# Nanobody substitutions at a helix-and-loop site on YesS

A loop tryptophan is the landmark of this site on YesS, an HTH-type transcriptional regulator from Filibacter tadaridae. The surface also offers two helical leucines, a loop isoleucine and several charged side chains.

Target sequence: MVRVRLTSILAQIRRYMTAKSLKMDALEQSYHALFEDTIREPVMYQILQGFISFSAQLLSTSKELSPIGRTLEEKARELIESNYWDPTWNLTACADQLKVHKSTLSRKFSKESAVSFRDALLNVRIREAKRLLSETDIPLTEVSRLTGFTYPTYFSAKFKKSTGFTPFEYRQS

Starting nanobody (VHH) sequence: DVQLVESGGGLVQPGGSLRLSCAASESIAKFYIMAWYRQGPGEQRELVAVILIGDITYYADSVKGRFTISRDNAKNMVYLLMSNLRPEDTAVYYCNRGKRGPWGQGTQVTVSS

Co-folded model of the target and the binder:
Amino acid sequence: MVRVRLTSILAQIRRYMTAKSLKMDALEQSYHALFEDTIREPVMYQILQGFISFSAQLLSTSKELSPIGRTLEEKARELIESNYWDPTWNLTACADQLKVHKSTLSRKFSKESAVSFRDALLNVRIREAKRLLSETDIPLTEVSRLTGFTYPTYFSAKFKKSTGFTPFEYRQS
Amino acid sequence: DVQLVESGGGLVQPGGSLRLSCAASESIAKFYIMAWYRQGPGEQRELVAVILIGDITYYADSVKGRFTISRDNAKNMVYLLMSNLRPEDTAVYYCNRGKRGPWGQGTQVTVSS
């Protein structure tokens, strides 16, 4: 029966909460309410919405209880999001802002991220270029400049390598 | 759904200034792109200025150095400050979140001696 399978899922959620030491009063109250609804609520859609809502709460609570602070990689990614538009901004500038040596940032970023800092910056620049190409009529040379590429030809080459299309072709599609 | 309402247009002499406003019915803080467009008599609508979520700006060559786009996330407003206005700036000005509709009524700017 669907209710029996849902109660089995609740038991696994409880096992996860115990393993992660998630003992907040609000979370416990929400778990009990979900359990009661799973057993007694006649409308399956409402039960499933309850699971979705609780899963979101559980994930949010788990993130709030994570060890103190953001990692060096996470801080660097936030700075990439704020500075990708500046063609002079690079690993050295990021390391200076974070008050670490660039070799330390490079090593820890690669370890924590599975990609290099340079590739992470390029990926954000290409992501934003896609957005400008699809959502605006900004000329292609300006898309290059607004996304941190000094030279339009280099931008076009990197964009094509990343997306399979030139910026012009991408805008046409 | 977000409503965008343009205002601040009017009649101004060449060399004059106007500030256009775009009021949003909800928060604009998460909008990646806000733009001003204009459409002159018998012409197609053209892009005038763009402001991105990081406050990075773009201006059409015809207005660069004379127009300034800005936004106030607390007031849910986007502004276009137009200075040193010329007769060719005469148009209906539209605020939008990109190049696709729907388009509002716009605000008329008329520059004449």

The structures and binding effects described here may be plausible, but all are computed and none is measured. Numbering is sequential along each chain, not an antibody scheme. Every substitution is in the nanobody, and each trial is compared with the working design, the best one so far.

## CDR2 and the hydrophobic patch

Trial 1 combines Leu52Ala with Lys99Gly. Leu52, in CDR2, rests against target Leu132. Lys99, in CDR3, lies along target Glu135, Thr136 and Asp137, with a backbone-to-backbone hydrogen bond to Glu135 and a salt bridge to Asp137. The variant is predicted to bind far more weakly, and no reliable complex emerges. Losing either the hydrophobic contact or the charge pair could be responsible.

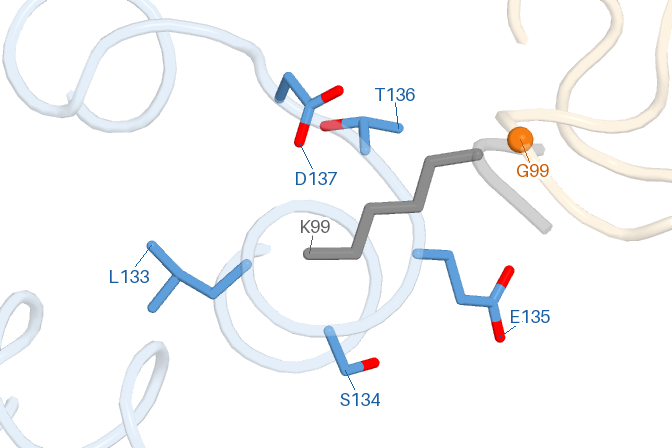
Lys99Gly overlaid on the earlier pose near target Glu135, Thr136 and Asp137, with the old side chain gray, the new residue orange and target residues blue. Each close-up shows one of several predicted models, with close polar atoms joined by dashes; the discussion ignores those that don't recur across predictions.

Trial 2 pairs Leu52Pro, at the same Leu132 contact, with Tyr58Arg, which replaces a CDR2 ring lying against target Ile138, Pro139 and Glu142. Much weaker binding is predicted, with no dependable placement of the nanobody. Proline may distort CDR2, and arginine may cover the nonpolar surface poorly, but their effects cannot be separated.

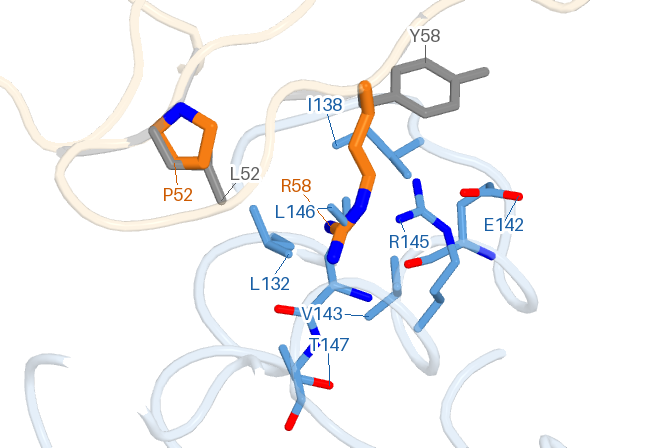
Leu52Pro and Tyr58Arg overlaid on the earlier pose, with target Leu132, Ile138 and Glu142.

In trial 3, Leu52Arg alone changes the residue facing target Leu132. This nanobody is predicted to bind far more weakly, and its position is uncertain. A long, charged side chain probably fits badly against a hydrophobic one. The starting sequence remains the working design.

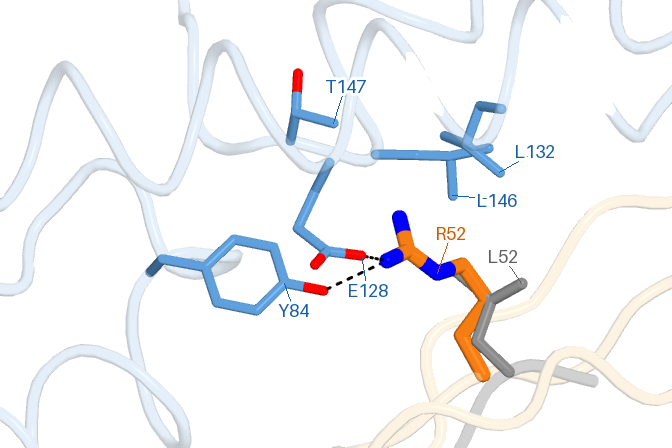
Leu52Arg among target Tyr84, Leu132 and Leu146.

## CDR1 and the tryptophan contact

Trial 4 makes Tyr32Asn in CDR1, where tyrosine leans on target Arg131, and Ile56Pro in CDR2, where isoleucine meets target Trp85. The pair is predicted to bind more tightly and becomes the working design. Asn32 contacts and hydrogen-bonds to target Glu128 and Arg131, while Pro56 stays against Trp85.

The nanobody also shifts, bringing its Ile33, Leu52 and Ile53 onto target Leu132, Leu146 and Tyr84, respectively. Its Ile33 leaves target Glu135, and its Lys99 moves away from the like charge of target Arg171, keeping the Asp137 salt bridge with less close packing. A small amide suits charged neighbors, and proline often stacks well on tryptophan, though this trial cannot credit either alone.

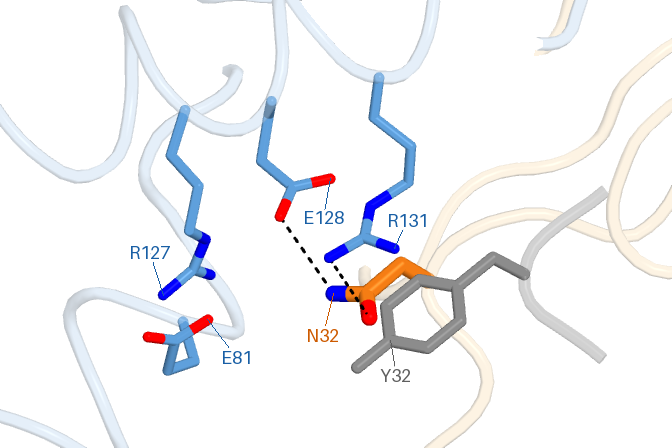
Tyr32Asn beside target Glu128 and Arg131.

Trial 5 applies Pro56Ile at the Trp85 contact, along with Lys99Leu at the residue bonded to target Glu135 and Asp137. The prediction is that it binds more weakly. Ile56 meets target Leu146 instead, and Leu99 touches Glu135 and Thr136 without the salt bridge or backbone bond. Nanobody residues 32, 33 and 52 also lose packing. The missing polar bonds are a plausible cost, but position 56 may contribute too.

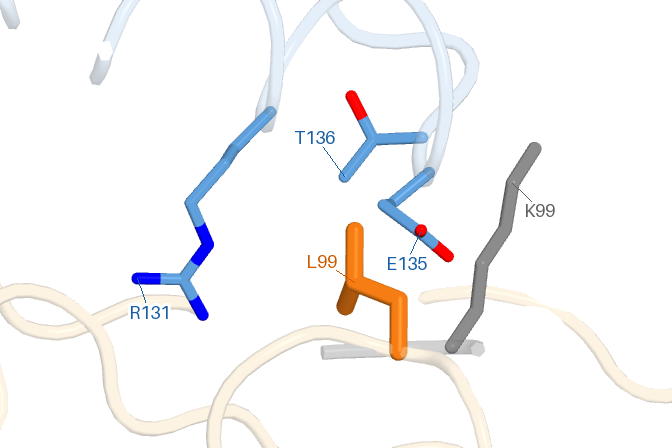
Lys99Leu near target Glu135 and Thr136, with the earlier nanobody overlaid on the new pose.

Trial 6 joins Asn32Tyr to Ile33Val. Asn32 bonds to target Glu128 and Arg131, and Ile33 sits among target Arg131, Leu132 and Thr136. Predicted binding is far weaker. Tyrosine reaches the same partners without hydrogen bonds, valine only grazes Leu132 and Thr136, and nanobody Arg100 stops packing against target Glu135. Both the lost bonds and the shorter reach of valine may matter.

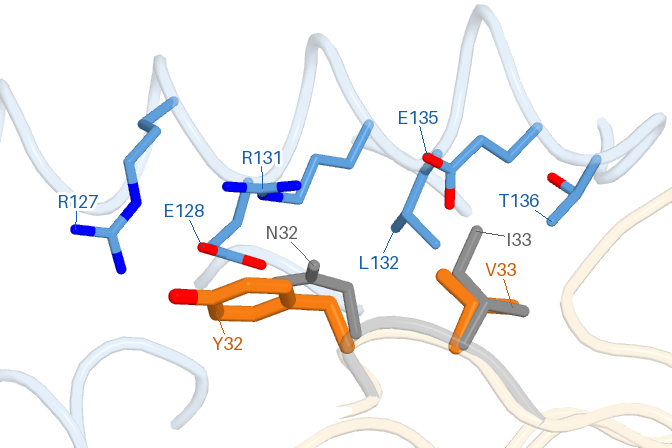
Asn32Tyr and Ile33Val near target Glu128, Arg131, Leu132 and Thr136, with the earlier nanobody overlaid on the new pose.

## The CDR2 turn and its flank

Trial 7 introduces Gly54Leu and Thr57Phe. Gly54 skims target Ser82 and Trp85, while the backbone of Thr57 hydrogen-bonds to target Arg145. The result is expected to bind much more weakly. Leu54 presses against target Ser82 and Tyr84, and Phe57 makes only slight contact with Arg145 and Leu146. The nanobody shifts, taking its Leu52 off Leu146 and its Ile53 off Tyr84, and returning Lys99 toward target Arg171. The added bulk seems to unseat existing contacts.

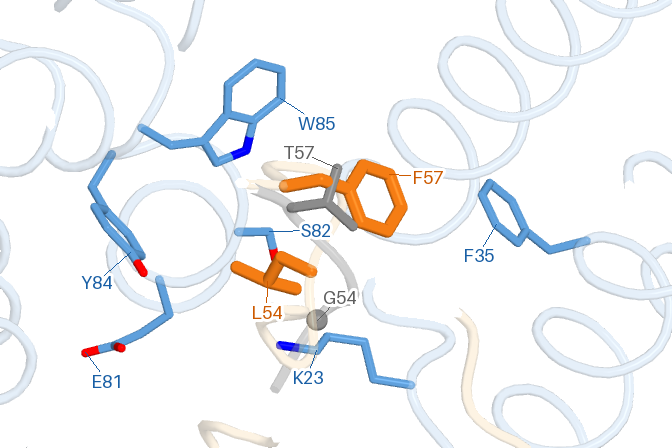
Gly54Leu and Thr57Phe with target Ser82, Tyr84 and Trp85, the earlier nanobody overlaid on the new pose.

Trial 8 tests Thr57Trp by itself, again at the backbone link to target Arg145. It is predicted to bind far more weakly. The hydrogen bond survives and the ring gains no contact, so the interface offers no clear explanation. A large aromatic group here may disturb CDR2 itself, which would also fit trial 7.

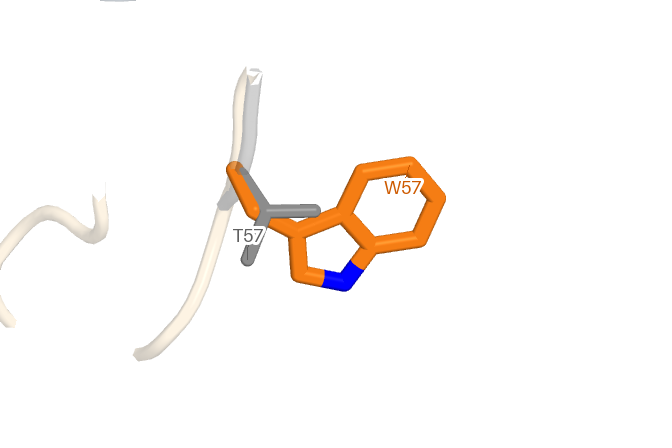
Thr57Trp, with the earlier nanobody overlaid on the new pose and no target residue near enough to draw.

## Around the target's Glu135 and Glu142

Trial 9 combines Met34Leu, at a CDR1 residue with no stable target contact, and Arg100His in CDR3. Arg100 hydrogen-bonds to the backbone of target Ser134, rests on Glu135 and bonds to that glutamate through its own backbone. Tighter binding is predicted, and both substitutions enter the working design. His100 keeps the Ser134 bond and Glu135 packing but lacks the backbone bond. These contacts do not explain the gain, which could come from either substitution.

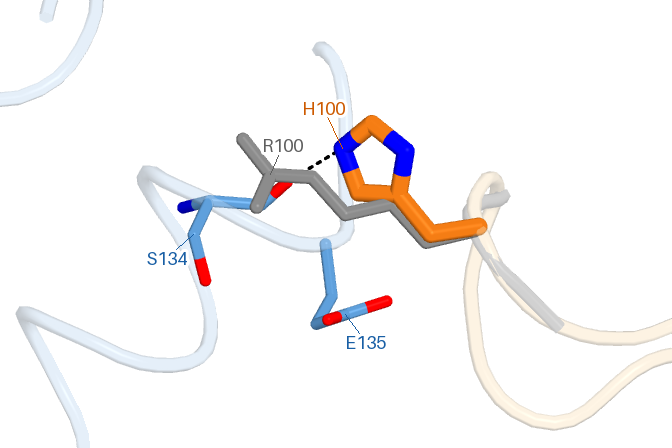
Arg100His beside target Ser134 and Glu135, with the earlier nanobody overlaid on the new pose.

In trial 10, Tyr58Ser removes the ring covering target Ile138, Pro139 and Glu142, and Gly98Ser alters a CDR3 residue that brushes target Glu135. The variant is predicted to bind about as tightly as the working design and is not adopted. Ser58 hydrogen-bonds to Glu142 and Ser98 to Glu135. Nanobody Pro56 gains contact with target Leu146, while His100 loses its packing on Glu135. The new polar bonds may offset the lost ring.

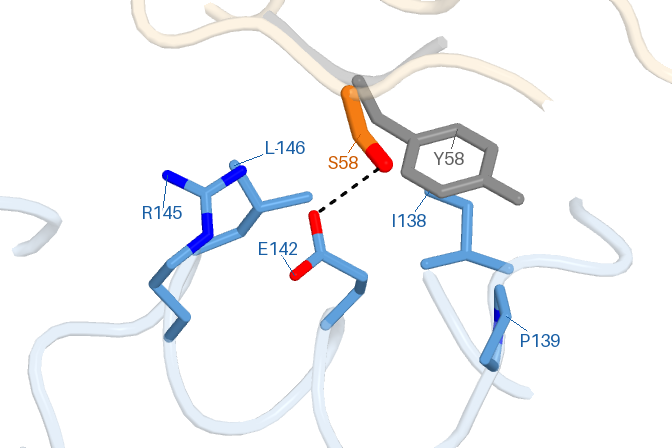
Tyr58Ser facing target Ile138, Pro139 and Glu142.

## Along the CDR loops

Trial 11 makes Pro56Ile alone, replacing the ring that rests on target Trp85. The nanobody is predicted to bind more weakly. Isoleucine touches both Trp85 and Leu146, and nanobody Lys99 and His100 gain backbone bonds to target Glu135. However, its Asn32 trades target Arg131 for Glu128, and its framework Leu47 leaves target Ile138. Proline may hold a loop shape that matters more than the added contacts.

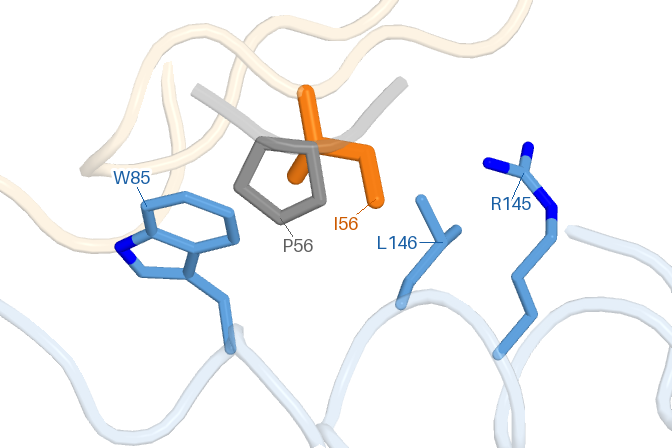
Pro56Ile with target Trp85, Arg145 and Leu146.

Trial 12, Tyr58Leu, replaces the aromatic contact with target Ile138, Pro139 and Glu142. Binding is predicted to be far weaker, and no trustworthy pose is found. Hydrophobicity alone appears insufficient here: leucine has neither the flat ring of tyrosine nor the hydroxyl that tyrosine and serine can present near the glutamate.

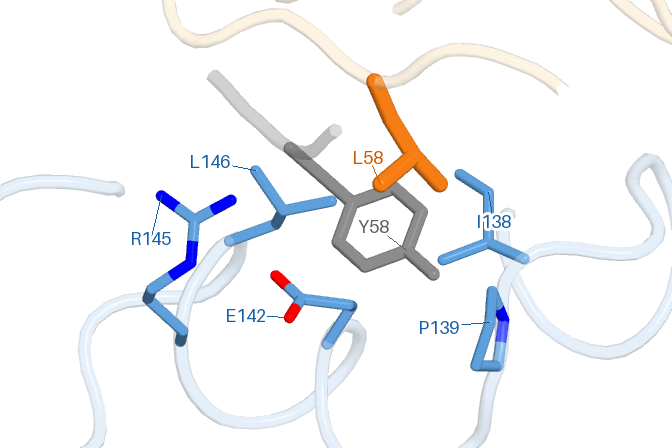
Tyr58Leu opposite target Ile138, Pro139 and Glu142.

Trial 13 couples Asn32Glu, at a residue now resting against target Arg131, with Gly98Trp, where glycine lightly meets target Glu135. Together they give a design predicted to bind much more weakly, whose contacts cannot be assigned reliably. Glutamate could pair with Arg131 but could also be repelled by target Glu128, and tryptophan may not fit where glycine and serine do.

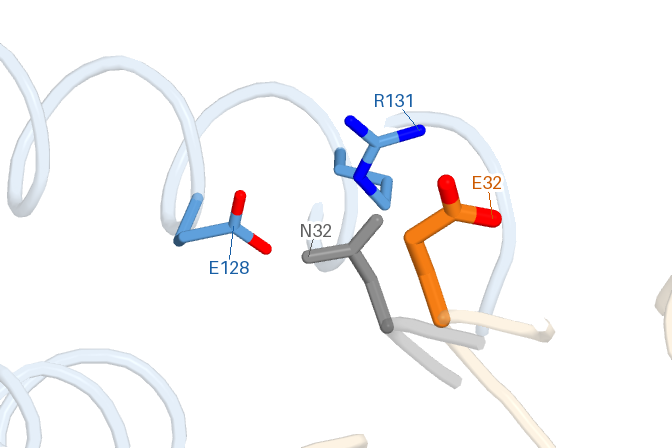
Asn32Glu near target Glu128 and Arg131.

Trial 14 uses Pro56Gly to remove the side chain that meets target Trp85. Weaker binding is predicted. Gly56 loses that packing and only just reaches target Leu146. Considered with trial 11, this suggests that proline supplies both a contact surface and a useful backbone restraint.

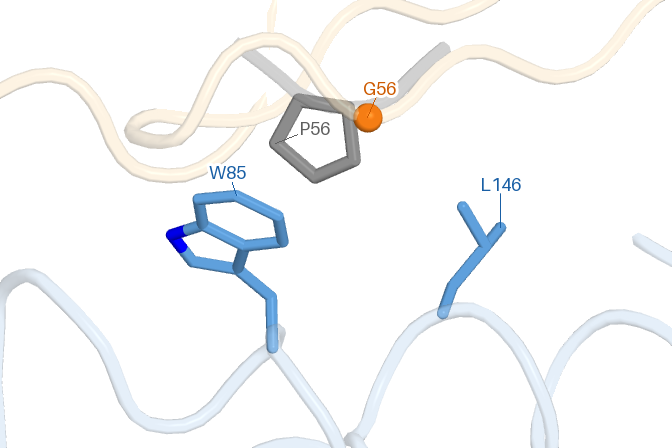
Pro56Gly with target Trp85 and Leu146.

Trial 15 makes Phe31Ile in CDR1, where phenylalanine has no lasting contact with the target. The variant is predicted to bind more tightly and becomes the working design. Isoleucine makes no lasting contact either, so the reason is unclear. An indirect effect on neighboring Asn32 and Ile33 is possible.

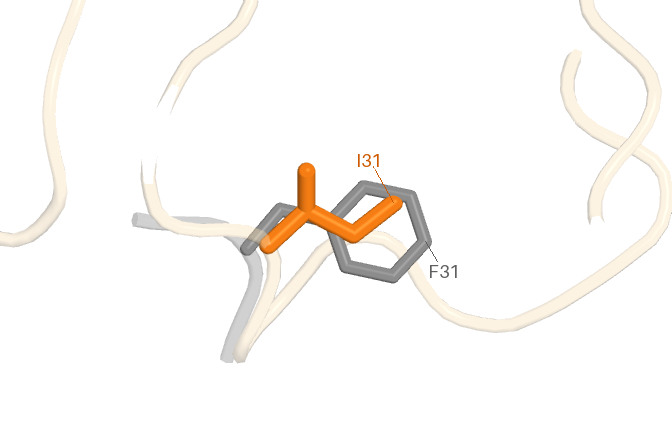
Phe31Ile, with no target residue near enough to draw.

Trial 16 brings together Gly54Ala, where glycine grazes target Ser82 and Trp85, and Tyr58Gln, at the ring on target Ile138, Pro139 and Glu142. This combination is predicted to bind far more weakly. Ala54 meets target Ser82 and Tyr84 and makes a backbone hydrogen bond to Trp85. Gln58 retains Ile138 and Glu142 but exchanges Pro139 for target Leu146, which nanobody Pro56 also reaches. The turn may need the backbone freedom of glycine, or glutamine may be a poor stand-in for the ring.

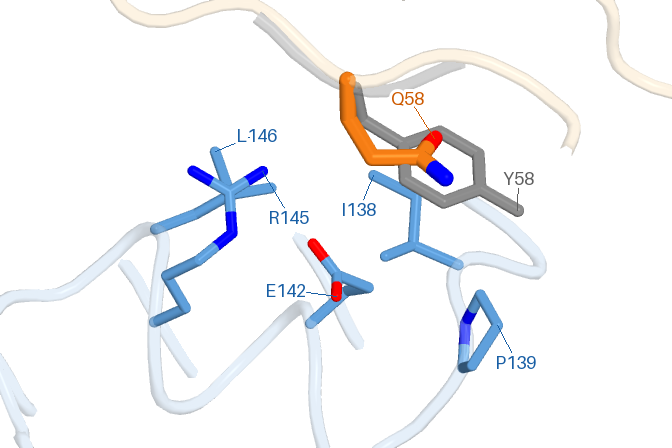
Tyr58Gln among target Ile138, Pro139, Glu142 and Leu146.

## The whole interface

The best design overall comes from trial 15 and carries Phe31Ile, Tyr32Asn, Met34Leu, Ile56Pro and Arg100His. It is predicted to bind far more tightly than the starting nanobody, and its interface is modelled with confidence.

Final sequence: DVQLVESGGGLVQPGGSLRLSCAASESIAKINILAWYRQGPGEQRELVAVILIGDPTYYADSVKGRFTISRDNAKNMVYLLMSNLRPEDTAVYYCNRGKHGPWGQGTQVTVSS

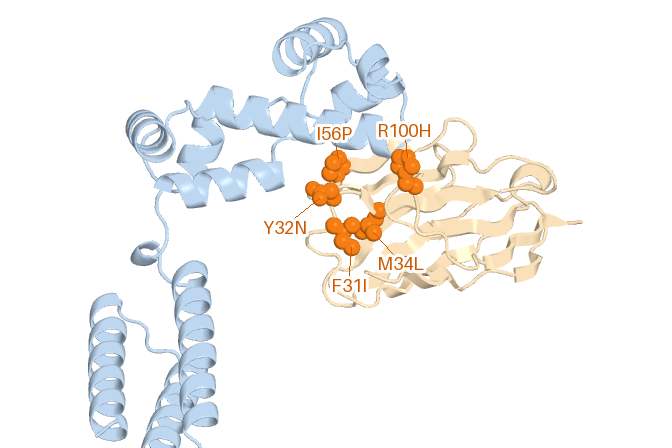
The final complex, with the target pale blue, the nanobody pale orange and side chains that differ from the start as orange spheres.

The predictions favor a hydrophobic center, with nanobody Ile33 and Leu52 against target Leu132, Leu52 also reaching Leu146, and the unvaried Leu47 and Val50 on target Ile138. Proline at 56 suits target Trp85 better than isoleucine or glycine. Tyrosine at 58 covers target Ile138, Pro139 and Glu142, and only serine, tested alongside Ser98, matches it.

Around that center, the favored nanobody has a small polar Asn32 beside target Arg131, a Thr57 backbone bond to target Arg145, and a positive Lys99 bonded to target Glu135 and Asp137. Ile31 and the Leu34 and His100 pair improve predicted binding without an evident gain in contacts.

The clearest choices to avoid, each tested alone, are arginine at 52, tryptophan at 57 and leucine at 58. Paired substitutions also argue, less directly, against shortening Ile33, enlarging Gly54, removing Lys99, or placing an acid at 32 or a bulky ring at 98.